Designing a minibinder against an archaeal DUF433 domain-containing protein

Target, a DUF433 domain-containing protein from Archaea: MVLLPGYKWLEVVPGRRGGRPTVKGTRITVDDILEALANGWSVEEVADNYRIPIEAVYEALRYALETLRKVEVVAVESTS

Starting binder: MSEEERERVARDFAKFLLRVLAGRPSSAEELIEALRREGDPSDVRIVEESGATSLSEIFEALLDYIQ

Modelled complex:
């Protein structure tokens, strides 16, 4: 298990879900959470249905945004 | 701000972030146009009030609003 600095509820476990971050103790990925919201679930419904804390849902959103920041830096440099 | 508005913004955050990570839209201007066309009216208002000008700044503004 590898803890992600700054995240209380996210972890990376080698071999789990291809190394993608999951909610601690589960196989629910950050991607799964985003897809559920995109398909119309509320934050509360995601937390209830996946049996995870609401805080974990917000951490997943933050993690995805930080992924965009890394991609965005590369993209901006290549197009400017 | 209503709980329903926050939930709509949260769903739009997830939907549009997934699109941007998949490579579409690829610029802040395109994202704003997509939000105006397809998103909740609050999305553009929040973004414009924040002064956000990059893809990540736009999502940061939305995330700050829903937390």
């Amino acid at each position: 298990m590898v803890l992600l600095p700054g995240y209380k509820w996210l972890e990376v476990v080698p071999g789990r879900r291809g190394g993608r971050p999951t909610v601690k103790g589960t196989r629910i990925t950050v991607d799964d959470i985003l897809e559920a919201l995109a398909n119309g679930w509320s934050v509360e419904e995601v937390a209830d249905n996946y049996r995870i804390p609401i805080e974990a849902v917000y951490e997943a959103l933050r993690y995805a945004l930080e992924t965009l920041r890394k991609v965005e830096v590369v993209a901006v440099e290549s197009t400017s | 701000m209503s709980e329903e508005e926050r939930e709509r913004v949260a769903r739009d955050f997830a939907k549009f972030l997934l699109r941007v990570l998949a490579g579409r839209p690829s610029s802040a201007e395109e994202l704003i146009e997509a939000l105006r066309r397809e998103g909740d009216p609050s999305d553009v208002r929040i973004v414009e009030e924040s002064g956000a000008t990059s893809l990540s700044e736009i999502f940061e503004a939305l995330l700050d609003y829903i937390q």

Every verdict on binding here comes from a prediction, and the structures too are computed rather than measured.

1. What do the binder substitutions R8→A/R11→K/A14→G/S56→A do to the starting design? Result: They are predicted to destabilize the complex greatly, so the start remains the incumbent, the best design so far. In its helix 1, R8 has no steady contact, R11 touches target G40, and A14 rests on target L34 and L37. In helix 4, S56 hydrogen-bonds to target E72. The variant cannot be placed reliably, but glycine may loosen the helix, and alanine lacks serine's hydroxyl.

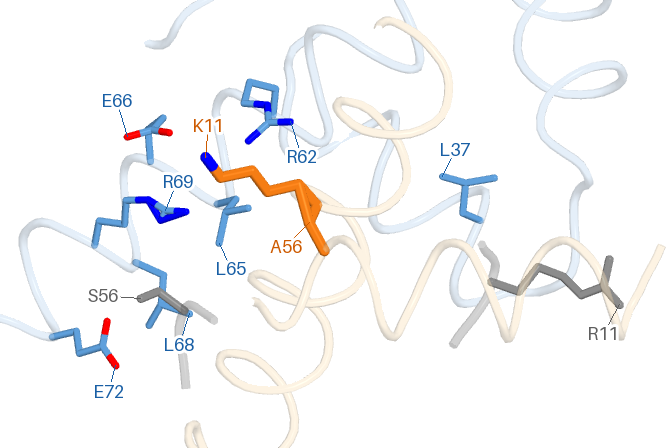
S56→A and R11→K on the incumbent's pose near target L37 and E72, with old side chains gray, new ones orange and target residues blue. The close-ups each come from a single predicted structure, whose polar contacts are dashed; the text follows the consensus of the predictions, so the two can differ.

2. How does L18→Q/L63→I fare? Result: It is expected to hurt, and the incumbent stays. Binder L18 in helix 1 lies against target L34 and E35, whereas glutamine keeps only L34. In helix 4, I63 retains leucine's contacts with target L61 and R62. Reduced nonpolar packing may outweigh gains elsewhere, including a salt bridge from binder D64 to target R62.

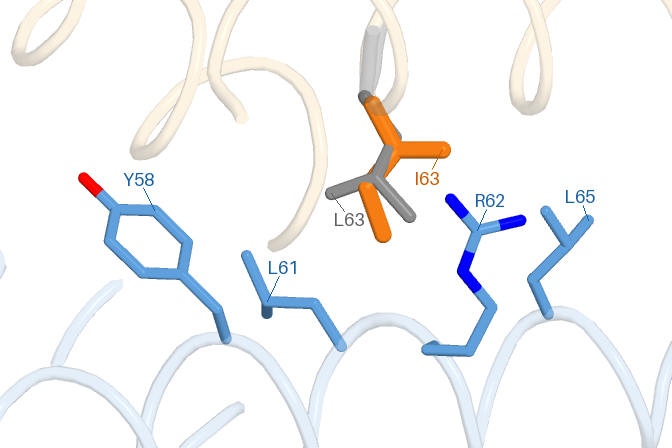
L63→I beside target Y58, L61 and R62.

3. What follows from R11→D/A14→L? Result: The pair is predicted to diminish binding sharply and is dropped. No dependable pose emerges. Aspartate shortens the side chain and reverses the charge beside target G40, while leucine may crowd the space alanine occupies against target L34 and L37.

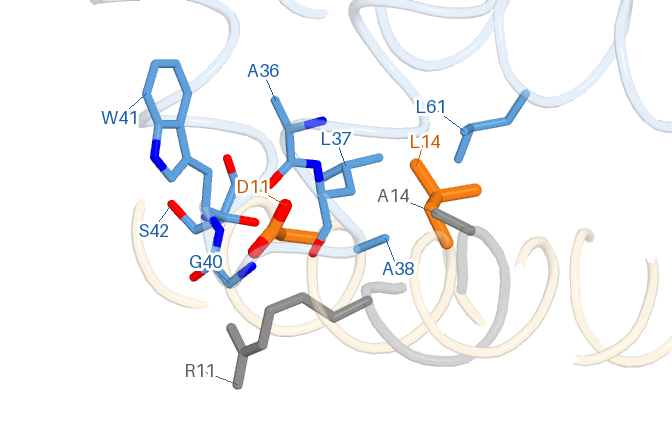
R11→D and A14→L on the incumbent's pose, near target L37, A38 and G40.

4. Does A10→K/L21→Y help or hurt? Result: It is expected to hurt badly, and the incumbent stands. In binder helix 1, A10 only grazes target V43, and L21 meets target L68. Both replacements are larger and more polar and may fit poorly, though their placement is uncertain.

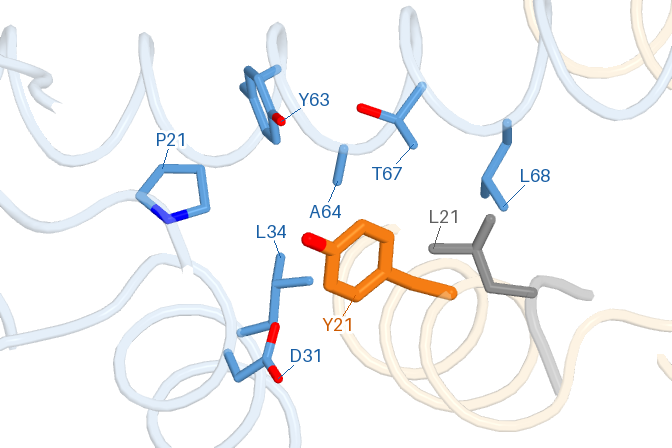
L21→Y near target L34, T67 and L68.

5. What about A14→V/L21→S/S54→H/F59→W? Result: The predicted effect is strongly negative, and nothing is kept. Binder A14, L21 and F59 normally cover target leucines, with F59 on L65 and L68, while loop residue S54 brushes target E72. Resizing these side chains could spoil the fit, but there is no trustworthy pose to show how.

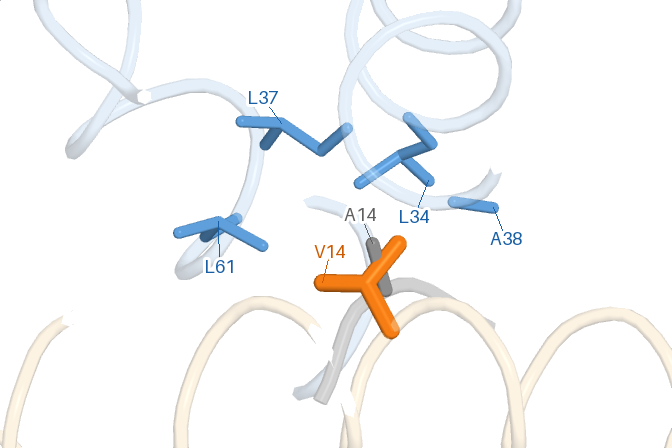
A14→V among target L34, L37 and A38.

6. How does A14→T/L18→Y/S54→K/E60→D compare with the incumbent? Result: It is predicted to destabilize the complex severely and is set aside. Its binding geometry is unresolved. Threonine and tyrosine add bulk where the binder meets target L34, and the shorter aspartate may not reproduce the salt bridges from binder E60, in helix 4, to target R62 and R69.

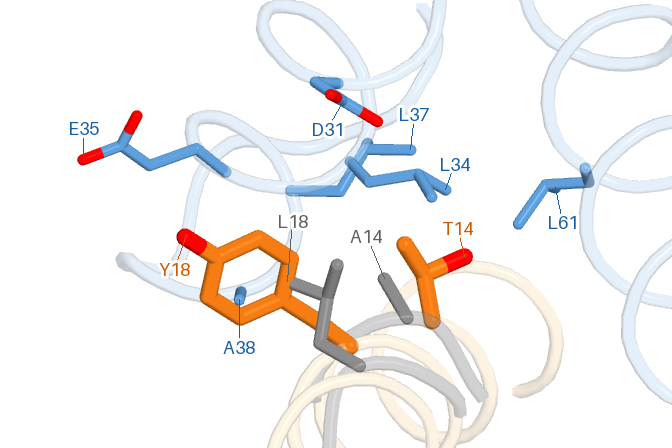
A14→T and L18→Y near target L34, E35 and L37.

7. What is the effect of F13→L/A14→K/L55→F/S56→N? Result: Binding is predicted to diminish greatly, so the incumbent holds. Binder F13 lies on target L61, while L55, through its backbone, and S56 hydrogen-bond to target E72. The new contacts cannot be assigned. Lysine plausibly suits the nonpolar site around position 14 poorly, and asparagine may disturb the bonding to E72.

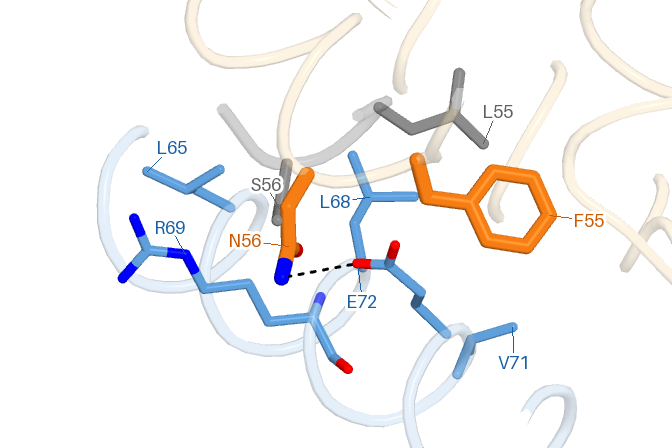
S56→N and L55→F beside target L68, R69 and E72.

8. Where does L18→V/S54→A lead? Result: The predicted effect is negative, and neither substitution is kept. The shorter valine touches target L34 but loses E35, as glutamine did, suggesting that reach matters at binder position 18. Position 54 still only skims target E72. Elsewhere, binder F59 loses target L65, while I66 gains packing against target Y58.

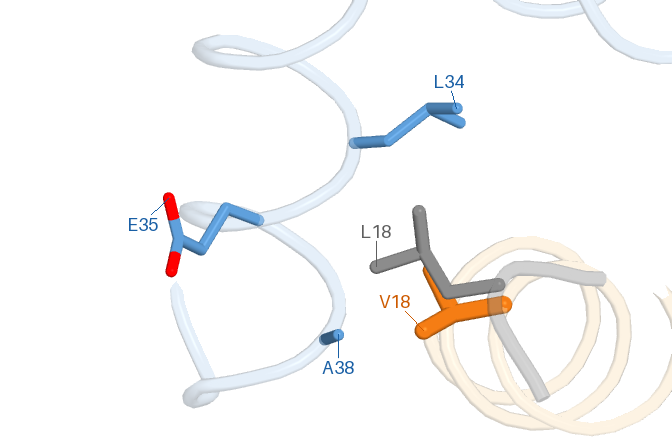
L18→V beside target L34, E35 and A38.

9. What happens with L18→F/V20→F/E60→P/L63→I? Result: This design is expected to hurt considerably and is discarded. It has no reliable pose. Proline removes the charge that paired with target R62 and R69 and may distort binder helix 4. The phenylalanines could also crowd target L34 and L68, where smaller side chains sat.

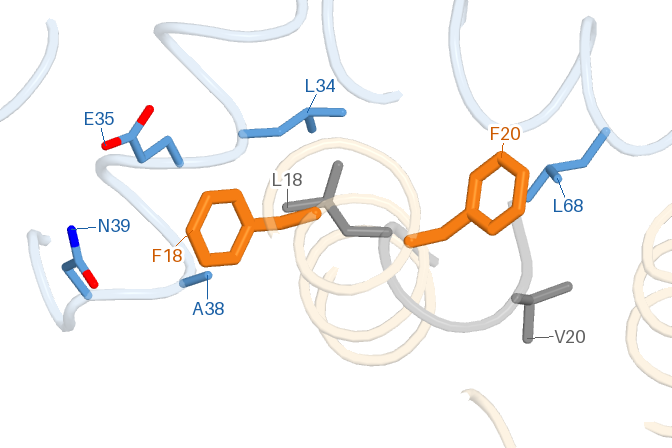
L18→F and V20→F near target L34, E35 and L68.

10. How does the complex respond to R11→M/E60→V? Result: The pair is predicted to destabilize it markedly, leaving the incumbent in place. Both substitutions trade charge for nonpolar surface. Valine cannot form glutamate's salt bridges to the target arginines, a possible cause. Whether methionine still reaches target G40 is unclear, since the binder's placement is uncertain.

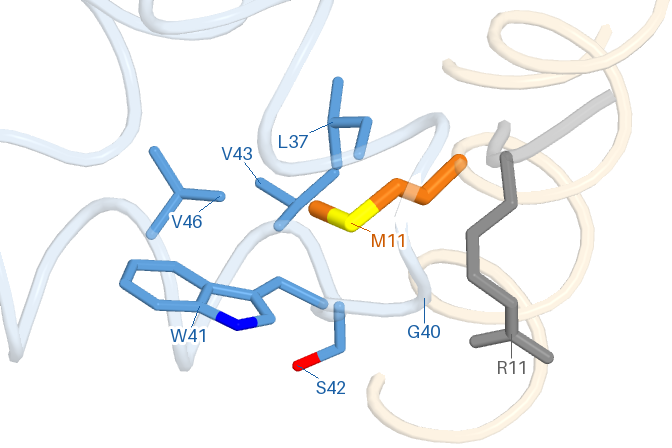
R11→M on the incumbent's pose, near target L37, G40 and W41.

11. What does L17→E/L21→I do? Result: It is predicted to diminish binding and is not adopted. Binder L17 in helix 1 touches target A64 and L68, but glutamate keeps only A64, and I21 makes no lasting contact. Both positions thus let go of L68, which may explain the decline. Binder E60 also loses its salt bridge to target R62, although E7 gains a hydrogen bond to target V43.

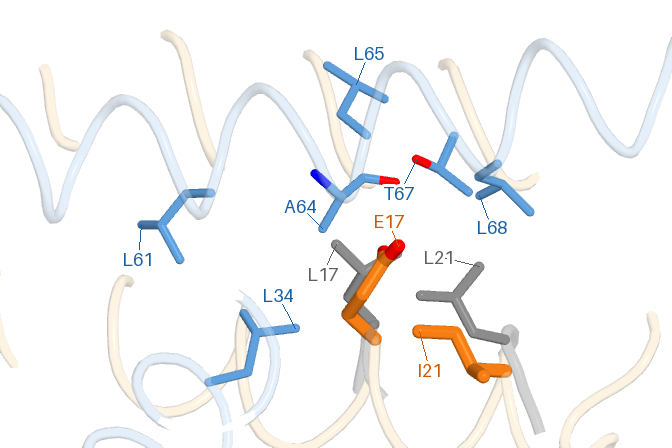
L17→E and L21→I near target A64, T67 and L68.

12. How does M1→P/F13→Y fare? Result: It is predicted to stabilize the complex and becomes the incumbent. Binder Y13 preserves the ring's packing against target L61 and adds a hydrogen bond to that residue's backbone. Position 1 has no steady target contact either way, so the new hydroxyl is a plausible explanation, though it is not tested alone. The gain comes despite lost contacts from binder F59, E60 and I66 to target L65, R62 and Y58, respectively.

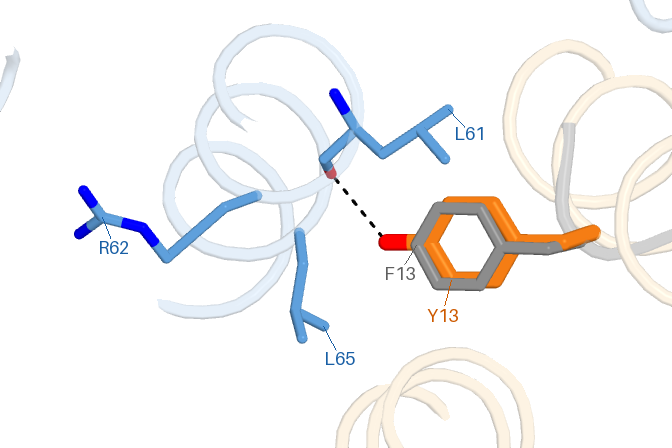
F13→Y beside target L61, R62 and L65.

13. What comes of adding A10→S/Y13→H/L17→F/E60→A? Result: The predicted effect is very negative, so design 12 stays. In that incumbent, A10 grazes target L37, L17 sits among target L34, A64 and L68, and E60 pairs with target R69. Without a dependable new pose, causes are tentative: histidine may miss tyrosine's hydrogen bond, phenylalanine may be too bulky, and alanine cannot make the salt bridge.

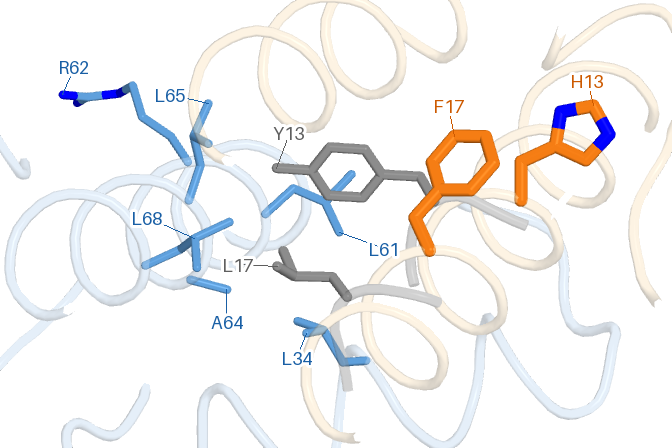
L17→F and Y13→H on the incumbent's pose, near target L61, A64 and L68.

14. Does Y13→N/E60→W help or hurt? Result: It is expected to hurt a great deal and is dropped. Asparagine removes the ring that lies on target L61, and tryptophan removes the charge facing target R69. Either loss could matter, but the variant cannot be positioned with confidence.

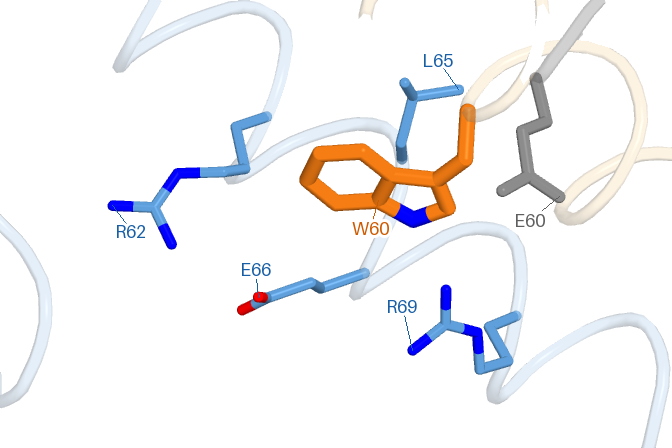
E60→W near target R62, L65 and R69.

15. What about R11→F/E60→V? Result: Binding is predicted to diminish steeply, and design 12 remains the incumbent. There, R11 touches target A38, and E60 contacts target L65 and R69. As in design 10, making both positions nonpolar leaves no reliable pose, and their separate effects are unknown.

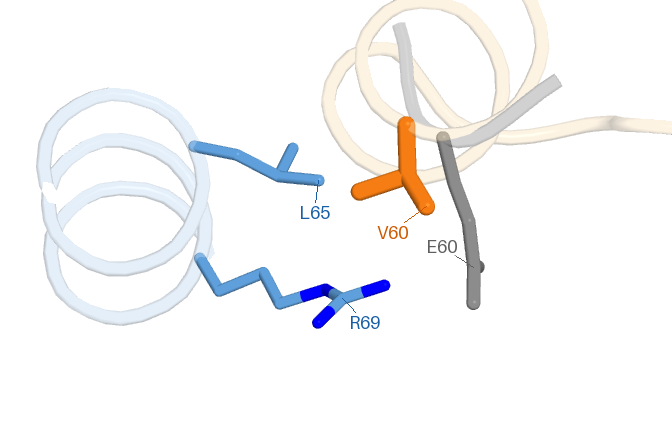
E60→V on the incumbent's pose, beside target L65 and R69.

16. How does R6→K/E7→N/L17→M/P25→I compare? Result: It is predicted to boost binding and becomes the incumbent. Binder N7 in helix 1 keeps the contact with target S42 and adds hydrogen bonds to target E44 and the V43 backbone. A neutral amide may suit that acidic neighbor better than glutamate does. Flexible M17 keeps target A64 and L68 while exchanging L34 for L65. Binder K6 and loop residue I25 make no steady contact, and I66 regains its backbone hydrogen bond to target Y58. No single substitution can be credited.

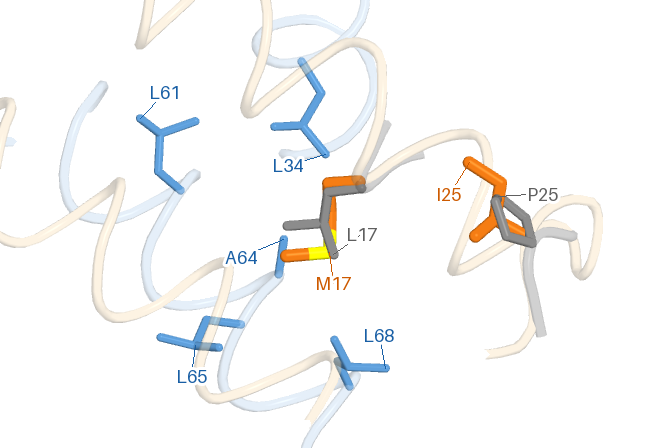
L17→M and P25→I, with target A64, L65 and L68.

The best design overall is design 16, which carries M1→P/R6→K/E7→N/F13→Y/L17→M/P25→I. Its interface is modelled with confidence, and it is predicted to bind far better than the start.

Final binder: PSEEEKNRVARDYAKFMLRVLAGRISSAEELIEALRREGDPSDVRIVEESGATSLSEIFEALLDYIQ

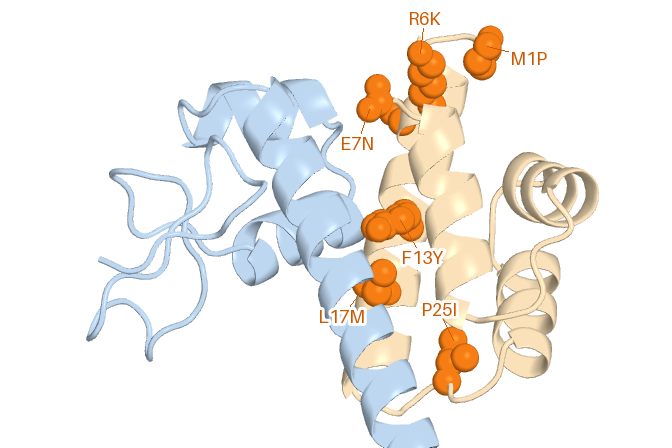
The final complex, with the target pale blue, the binder pale orange and side chains that differ from the start as orange spheres.

The predictions favor a binder whose helices 1 and 4 cover the target's nonpolar surface at L34, L37, L61, A64, L65 and L68. On the binder, that means a small alanine at 14, methionine or leucine at 17, and leucines at 18 and 21, supported by V20, F59 and L63. Around this core they favor specific polar partners: tyrosine at 13 for the backbone of target L61, asparagine at 7 for target V43 and E44, serine at 56 for target E72, and glutamate at 60 for target R69.

Because substitutions always come in groups, the cautions are inferences. Every design that replaces binder R11, A14, S56 or E60 is predicted to bind far worse. The predictions also disfavor designs with a smaller side chain at 13, a negative charge or aromatic ring at 17, or a departure from leucine at 18 or 21.